# Reading an Exposed Tryptophan: A Nanobody on a Bacterial Cupin Domain

The most distinctive feature of this site is a tryptophan held out on a loop, a broad aromatic surface. Around it lie small alanines and glycines, a leucine, a glutamate and, on neighboring strands, two arginines. The target is a cupin type-2 domain-containing protein from bacteria; cupins are built around a small β-barrel. The binder is a nanobody, a single antibody domain that reaches its target through three loops, CDR1 to CDR3, and here also through part of its framework. Every structure and every binding outcome described below comes from computation, not from a laboratory measurement.

Target sequence: MRTTGADPGFPDAEAYAAETARHAAGERVDLQAEQAAVTAAYRNQVMLDFNDHCLRLAVFEGAYRWHRHPDSDELFVVVEGEMEIELAGHAPVRLGPGQAFVVVANTVHRTRGLGRTVNLTCEKQAARTEFLEGPGP

Starting nanobody sequence: EVQLVESGGGVVQPGGSLRLSCAASGSFSGLNEMAWYRQAPGKQRELVALIFDSGDTLSADSVKGRFTISRVNAKDTVYLQMNSLRPEDTALYYCYMLRMRDSSSRDYWGQGTLVTVSS

Here is the predicted structure of the unmutated complex.
Amino acid sequence: MRTTGADPGFPDAEAYAAETARHAAGERVDLQAEQAAVTAAYRNQVMLDFNDHCLRLAVFEGAYRWHRHPDSDELFVVVEGEMEIELAGHAPVRLGPGQAFVVVANTVHRTRGLGRTVNLTCEKQAARTEFLEGPGP
Amino acid sequence: EVQLVESGGGVVQPGGSLRLSCAASGSFSGLNEMAWYRQAPGKQRELVALIFDSGDTLSADSVKGRFTISRVNAKDTVYLQMNSLRPEDTALYYCYMLRMRDSSSRDYWGQGTLVTVSS
């Protein structure tokens, strides 16, 4: 693992916030085609913007870092596979395909794919990320 | 392979204390997070407390001020000091370790140690 700002497989907070949409408004997006093309162990990309929010497509397996977004709720929708959302202080939430959950702003949480998992997230554009652990490996 | 072995569970009266321990053995590298999770009958497994390699900790609101996670320097052993125990703390307590490397991670779980809080 790398220090803050330079994780080769996971974005740092600045890279996460700076990512822009792959597709313009008015353009049809085929999310199944997009996810099927991902062969890497981890991919998280902003697909499109709407209002002051963005839609991200994530493909992953295993646990992510504990973090929070102080300035945005985060909606999760699972497309494929199963994931668990662990919420600091609360019972975990398990999501399968077609299931959704909103993590409210400033809630410390982490996600874990229970196999290859594809989910969508919706949150404010340029959402800030605060990681709980240090710079990481 | 990493193996996690818990100990210290038992039966205790409300208001009592217990100290759980977990020893990690085997060969591993990468970032480690060690934690205690619990699962009460009929409920989902939930995080109780964790400790990062940095020494920083996170714990569930329901145990804040009552449970303390700690780690022995230079050893992969983690403890959970449980004070002011309540009946709702009754659960199977699992030791957990997370290794993260590049863009992947791997979980390791112990077999669990039972804590029963009852009069």
């Amino acid at each position: 693992m790398r220090t803050t700002g330079a994780d080769p497989g996971f974005p740092d907070a600045e890279a996460y916030a700076a990512e822009t949409a792959r597709h313009a408004a008015g353009e049809r997006v085929d999310l199944q085609a997009e996810q099927a093309a991902v062969t890497a162990a981890y991919r998280n990309q902003v697909m499109l913007d709407f209002n002051d929010h963005c839609l991200r497509l994530a493909v992953f397996e295993g646990a992510y870092r504990w973090h929070r977004h102080p300035d945005s709720d985060e909606l999760f929708v699972v497309v494929e596979g199963e994931m668990e959302i662990e919420l600091a202080g609360h019972a975990p939430v398990r999501l399968g395909p077609g299931q959704a959950f909103v993590v409210v702003a400033n809630t410390v949480h982490r996600t874990r794919g229970l196999g290859r998992t594809v989910n969508l997230t919706c949150e404010k554009q340029a959402a800030r990320t605060e990681f709980l652990e240090g710079p990481g490996p | 392979e990493v193996q996690l072995v818990e100990s210290g569970g038992g039966v205790v009266q409300p208001g009592g204390s217990l100290r759980l321990s977990c020893a990690a053995s085997g060969s591993f590298s990468g970032l480690n997070e060690m934690a205690w999770y619990r699962q009460a009958p009929g409920k989902q497994r939930e995080l109780v407390a964790l400790i990062f390699d940095s020494g920083d900790t996170l714990s569930a609101d329901s145990v804040k001020g009552r449970f303390t996670i700690s780690r022995v320097n230079a050893k992969d052993t983690v403890y959970l000091q449980m004070n002011s125990l309540r009946p709702e703390d009754t659960a199977l307590y699992y030791c957990y370790m997370l290794r993260m490397r590049d863009s992947s991670s791997r979980d390791y779980w112990g077999q669990g140690t039972l804590v029963t809080v009852s009069s």

Residues are numbered sequentially along each chain. The tryptophan is the target's W66. In the starting model, the binder's L47, L50, F52 and L58 all lie against it, and F52 also reaches the target's L132 and E133. Two salt bridges flank this greasy center: the binder's E33 with the target's R110, and the binder's D107 with the target's R112. CDR3 covers another patch, where L98 meets A63, M100 meets F10 and R65, S103 meets G9, and the side chain of S105 hydrogen-bonds to the backbone of A63.

Each step below alters the running best, which at first is the starting design. A change is carried forward only if it is predicted to improve binding.

## S103R

In terms of binding, S103R is predicted to be a large step backward from the running best, so S103 stays. This CDR3 serine sits against the target's G9. The model cannot place the arginine that replaces it with any confidence, so no new contact can be read. A likely reason is size: arginine is far bulkier than serine, and it arrives at a spot where a small side chain already fits closely.

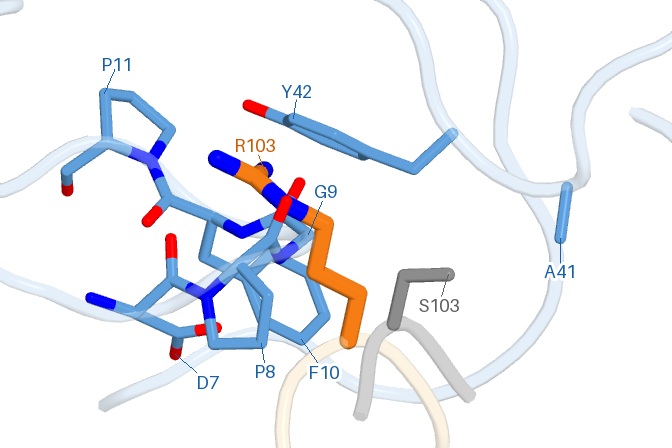
S103R in CDR3, with the old side chain in gray, the new one in orange and target residues, including G9 and F10, in blue; the variant is laid onto the earlier design's pose. Each close-up shows one of several predicted models, with close polar atoms joined by dashes; the description keeps to bonds found in a majority of the models.

## S105D

Logged S105D. Predicted affinity for the target: worsened, and the serine is kept. S105 uses its side chain to hydrogen-bond to the backbone of the target's A63. Aspartate holds no lasting contact there, and nearby contacts go too: L58 with A88, L98 with A63, and M100 with F10. Aspartate is larger than serine and negatively charged, which probably suits this snug, polar contact less well.

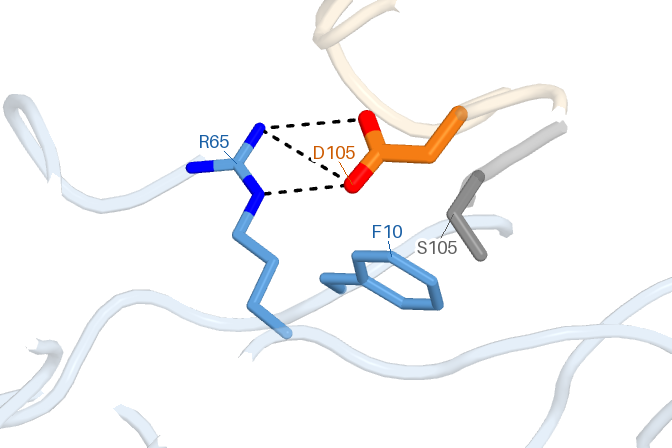
S105D in CDR3, near the target's F10 and R65, with the old binder laid onto the new pose.

## S103V/S104Y

S103V/S104Y, when placed in the running best, is predicted to shift binding to the target unfavorably, and by a wide margin. Neither change is kept. S103 starts against G9, while its neighbor S104 only grazes F10. Neither replacement settles into a position the model trusts. Valine and tyrosine are both larger than serine and may crowd this stretch of CDR3, but the two changes come together, so the loss cannot be assigned to either one.

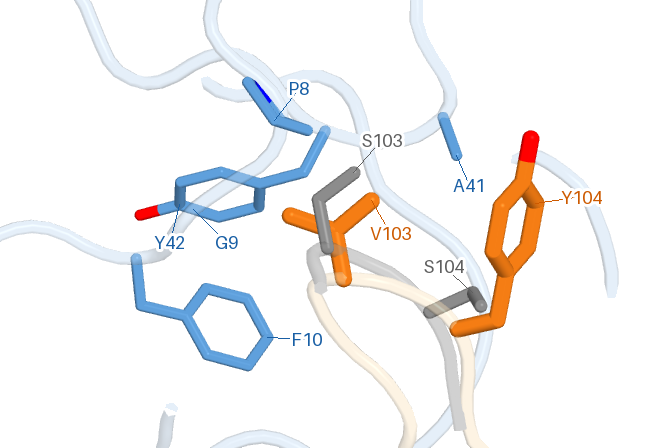
S103V and S104Y in CDR3, near the target's P8, G9, F10, A41 and Y42.

## D102N

Once D102N is in the sequence, affinity is predicted to be much lower, and D102 remains. The aspartate has only a glancing contact with the target's F10, and the position of the asparagine is uncertain. The two side chains are nearly the same size, so the missing negative charge is the obvious difference. The contacts do not show why that charge should matter so much.

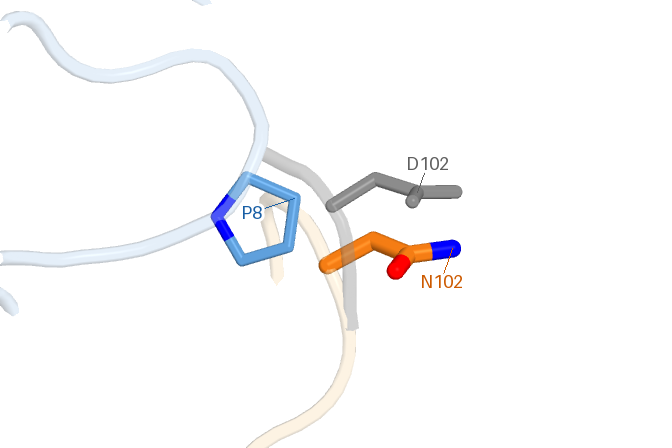
D102N in CDR3, near the target's P8.

## M100V

With M100V, the binder is expected to bind much less tightly, so the methionine is retained. M100 extends from CDR3 to the target's F10 and R65. Valine is also hydrophobic, but the model does not place it reliably against either residue. Its shorter side chain is the plausible problem: it may not span the distance that methionine covers.

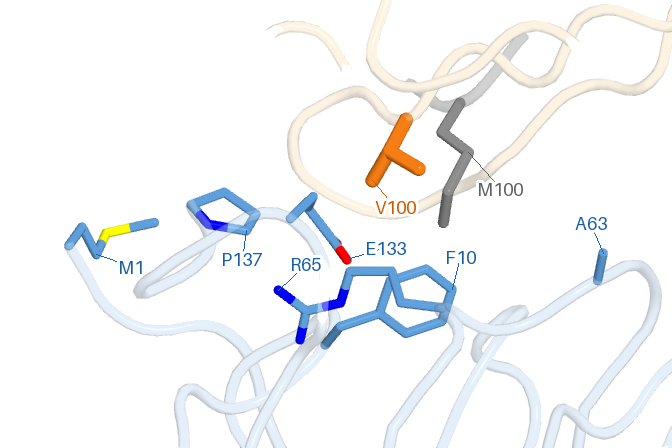
M100V in CDR3, near the target's F10, A63 and R65.

## S104M

Grafting S104M onto the running best is predicted to improve its grip on the target, and the change is carried forward. Where S104 merely grazes F10, M104 rests against A41. Framework contacts appear as well, E46 with G89 and H90 and L47 with A88, while M100 gives up its contact with R65. A long, flexible, hydrophobic side chain probably gains more from a small nonpolar neighbor than serine can.

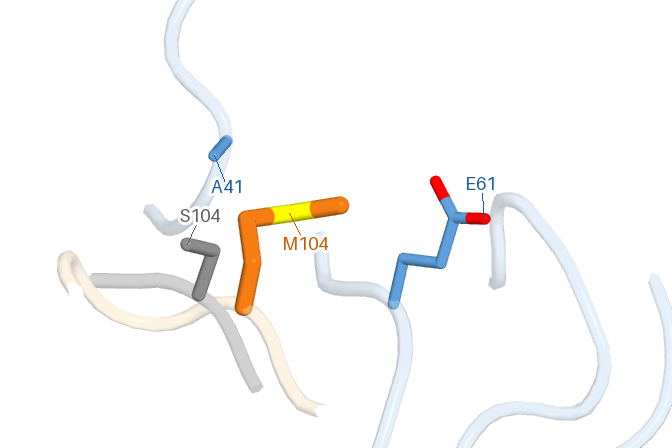
S104M in CDR3, near the target's A41 and E61.

## E33R

In terms of binding, E33R is predicted to be a large step backward from the running best, and E33 is kept. This CDR1 glutamate forms a salt bridge with the target's R110. The substitution replaces a negative charge with a positive one, and the model finds no dependable position for the new side chain. Repulsion between two arginines, where opposite charges had paired, is the likely cause.

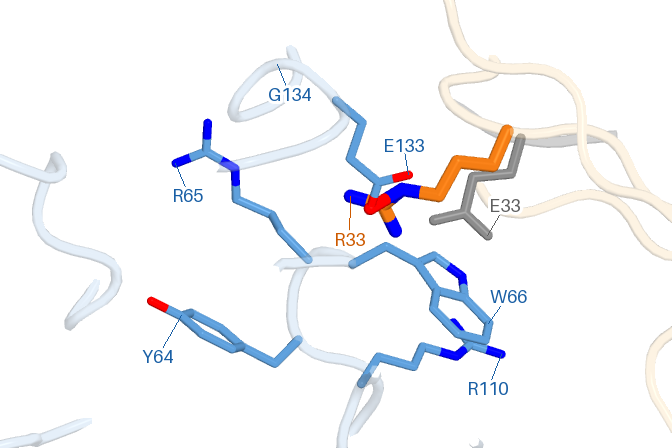
E33R in CDR1, near the target's W66, R110 and E133.

## L31I/D53R

Logged L31I/D53R. Predicted affinity for the target: improved, and both changes join the running best. The contacts explain little. Residue 31, in CDR1, has no lasting contact with the target before or after. In CDR2, D53 lightly touches E133, and R53 does not hold even that. Removing a negative charge from beside the target's glutamate may help, but the two changes are made together and their shares cannot be separated.

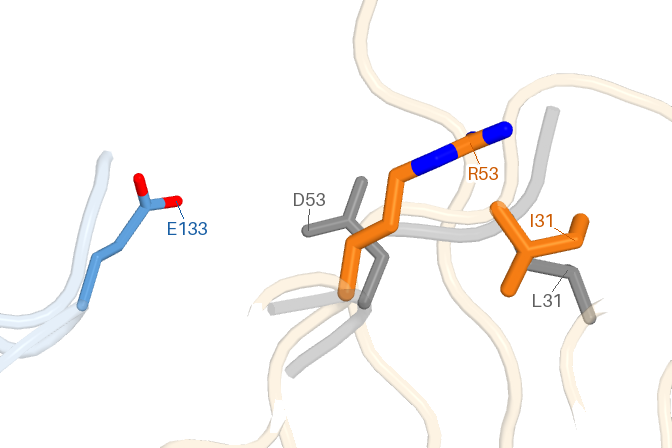
L31I in CDR1 and D53R in CDR2, with the target's E133.

## F52N

F52N, when placed in the running best, is predicted to shift binding to the target unfavorably, so the phenylalanine stays. F52 is the CDR2 residue that spans W66, L132 and E133. Asparagine keeps only a slight touch on L132. Two contacts appear elsewhere, D56 against L132 and a hydrogen bond from the S103 side chain to the backbone of P8, yet they do not make up the difference. A small polar side chain is probably a poor partner for the face of a tryptophan.

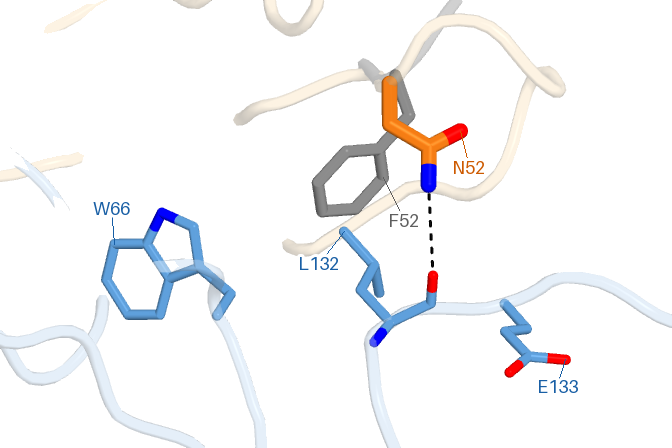
F52N in CDR2, near the target's W66, L132 and E133.

## D56S/D102Y

Once D56S/D102Y is in the sequence, affinity is predicted to be lower, and neither change is kept. In the running best, the D56 side chain hydrogen-bonds to the backbone of G134, and D102 lies against D7. S56 has no lasting contact, perhaps because serine is shorter, while Y102 still lies against D7. S54 gains a hydrogen bond to E133 and S103 one to D7, but E46 loses H90. Which change does the harm remains open.

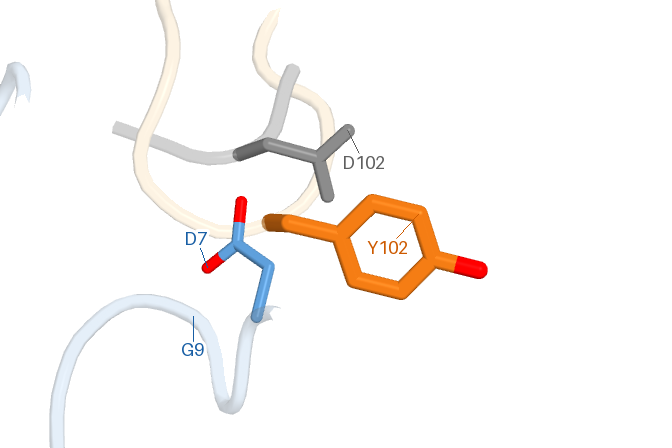
D102Y in CDR3, near the target's D7 and G9.

## D56N

With D56N, the binder is expected to bind more tightly, and N56 enters the running best. The side chain at this CDR2 position still hydrogen-bonds to the target's backbone, but at L132 and E133 instead of G134. Asparagine matches aspartate in size and carries no charge, so it probably sits more comfortably beside the negatively charged E133.

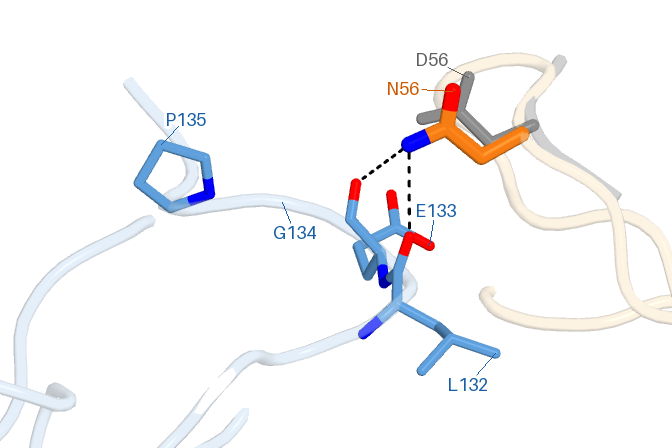
D56N in CDR2, near the target's L132, E133 and G134.

## F52I

Grafting F52I onto the running best is predicted to loosen its grip on the target, and F52 remains. Isoleucine keeps L132 and E133 but loses W66. Some contacts are gained: E33 hydrogen-bonds to W66, and L50 and N56 reach L132. Others go: Y37 leaves E86, N56 drops its bond to the backbone of E133, and M100 leaves Y64. Isoleucine is hydrophobic but not aromatic, which suggests that greasiness alone is not enough beside W66.

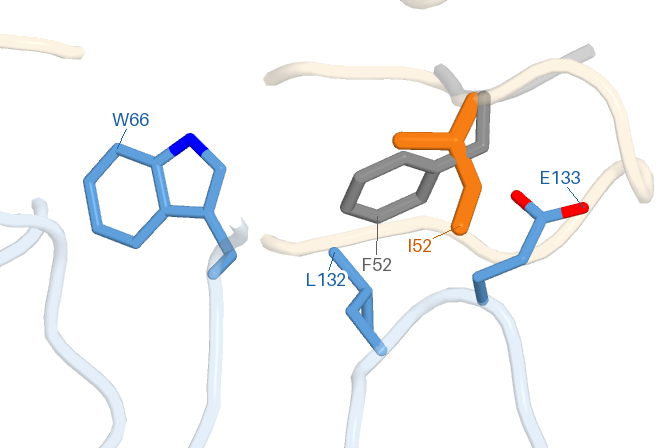
F52I in CDR2, near the target's W66, L132 and E133.

## F52N, with N56 in place

In terms of binding, F52N is again predicted to be a step backward from the running best, which now carries N56, and it is not adopted. This time N52 does more: its side chain hydrogen-bonds to the backbone of L132, and it rests against E133. N56 also reaches L132. Still, W66 is left without its aromatic partner, Y37 loses E86, and S54 loses its bond to the backbone of E133. The new polar contact seems not to repay the lost ring.

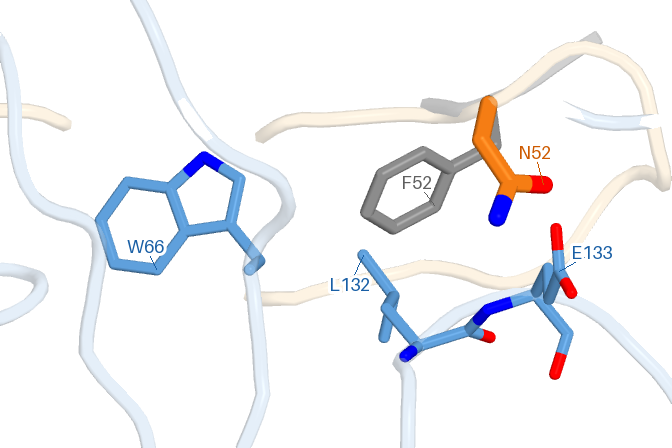
F52N in CDR2, with N56 in place, near the target's W66, L132 and E133.

## L58W/Y96E

Logged L58W/Y96E. Predicted affinity for the target: much worsened, and both original residues stay. L58, in CDR2, touches W66, A88, V108 and L132; W58 keeps A88 and L132, adds G89, and loses W66 and V108. In CDR3, Y96 hydrogen-bonds to R112, whereas E96 has only faint contact with R110 and R112, despite its opposite charge. The whole pose shifts, and E46 and Q44 lose their contacts with G89, H90 and A91. Tryptophan's bulk may force that shift, but the pairing leaves the cause unsettled.

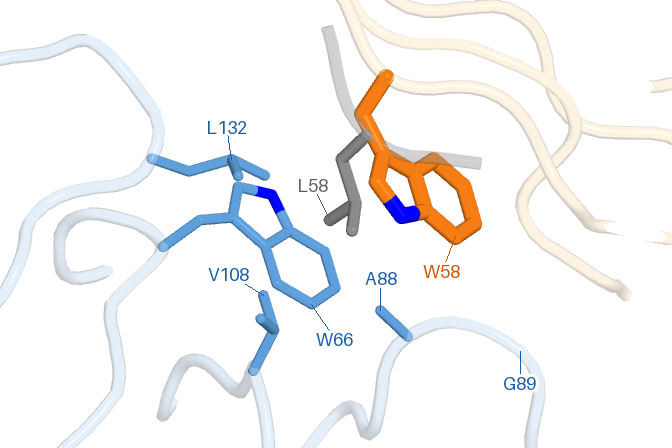
L58W in CDR2, near the target's W66, A88, G89, V108 and L132.

## F52L

F52L, when placed in the running best, is predicted to shift binding to the target unfavorably, and F52 is kept. Leucine, like isoleucine, holds L132 and E133 but not W66. E33 gains a hydrogen bond to W66, S54 trades the backbone of E133 for a bond to E133 itself, and Y37 loses E86. The absence of an aromatic ring is again the simplest explanation.

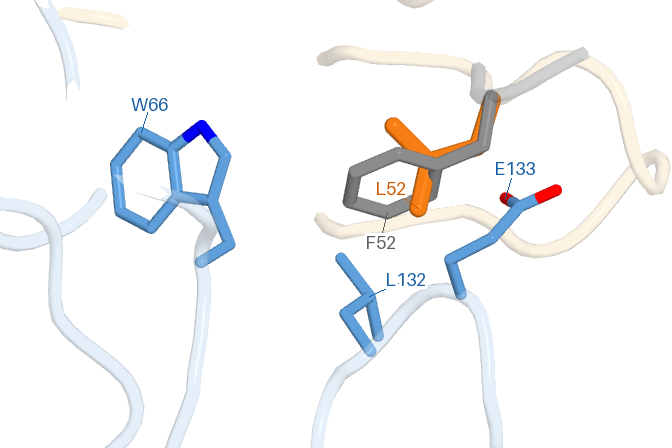
F52L in CDR2, near the target's W66, L132 and E133.

## The design that stands

The overall best is the design that entered the last step unchanged. It differs from the start by L31I, D53R, D56N and S104M, and is predicted to bind far better than the starting nanobody.

Final nanobody sequence: EVQLVESGGGVVQPGGSLRLSCAASGSFSGINEMAWYRQAPGKQRELVALIFRSGNTLSADSVKGRFTISRVNAKDTVYLQMNSLRPEDTALYYCYMLRMRDSMSRDYWGQGTLVTVSS

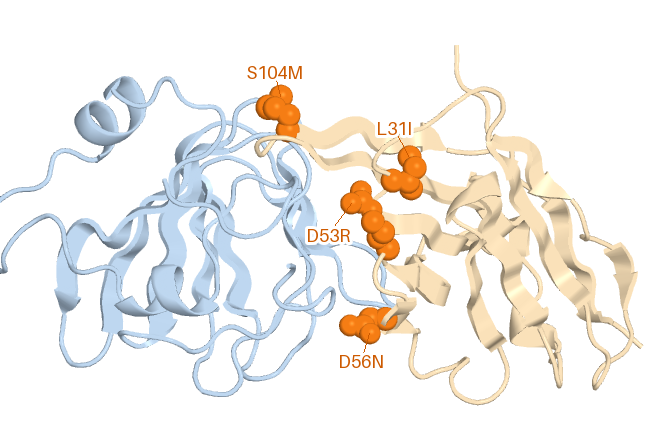
The whole final complex, with the target in pale blue, the binder in pale orange and the side chains that differ from the start as orange spheres.

## What this target wants from a binder

The predictions favor an aromatic side chain facing W66. At position 52, asparagine, isoleucine and leucine all lose that contact and all are predicted to bind less well, even when they keep L132 and E133 or gain a hydrogen bond. Around the same tryptophan, L47, L50 and L58 supply hydrophobic cover. Tryptophan at 58 does not look promising, though it was tried only together with Y96E.

The arginines call for negative charge, placed carefully. E33 pairs with R110, and reversing its charge is predicted to be very costly. D107 pairs with R112 and was never varied, so its importance is only inferred. Near E133 the preference seems to run the other way: neutral N56 is favored over aspartate, and D53R accompanies a gain it shares with L31I.

CDR3 asks for a close fit. The predictions favor small serines at 103 and 105, where S105 bonds to the backbone of A63, and a long methionine at 100, where valine falls short. Position 104 accepts methionine against A41; tyrosine there was tested only alongside S103V. D102 is best left alone: asparagine is predicted to be much worse, for reasons the contacts do not reveal, and tyrosine was tried only with D56S.

What to avoid, then, is positive charge facing R110, bulk at 103, and the trade of F52's ring for a polar or merely greasy side chain. A new contact is no guarantee of a gain, since several of the weaker variants make new ones too.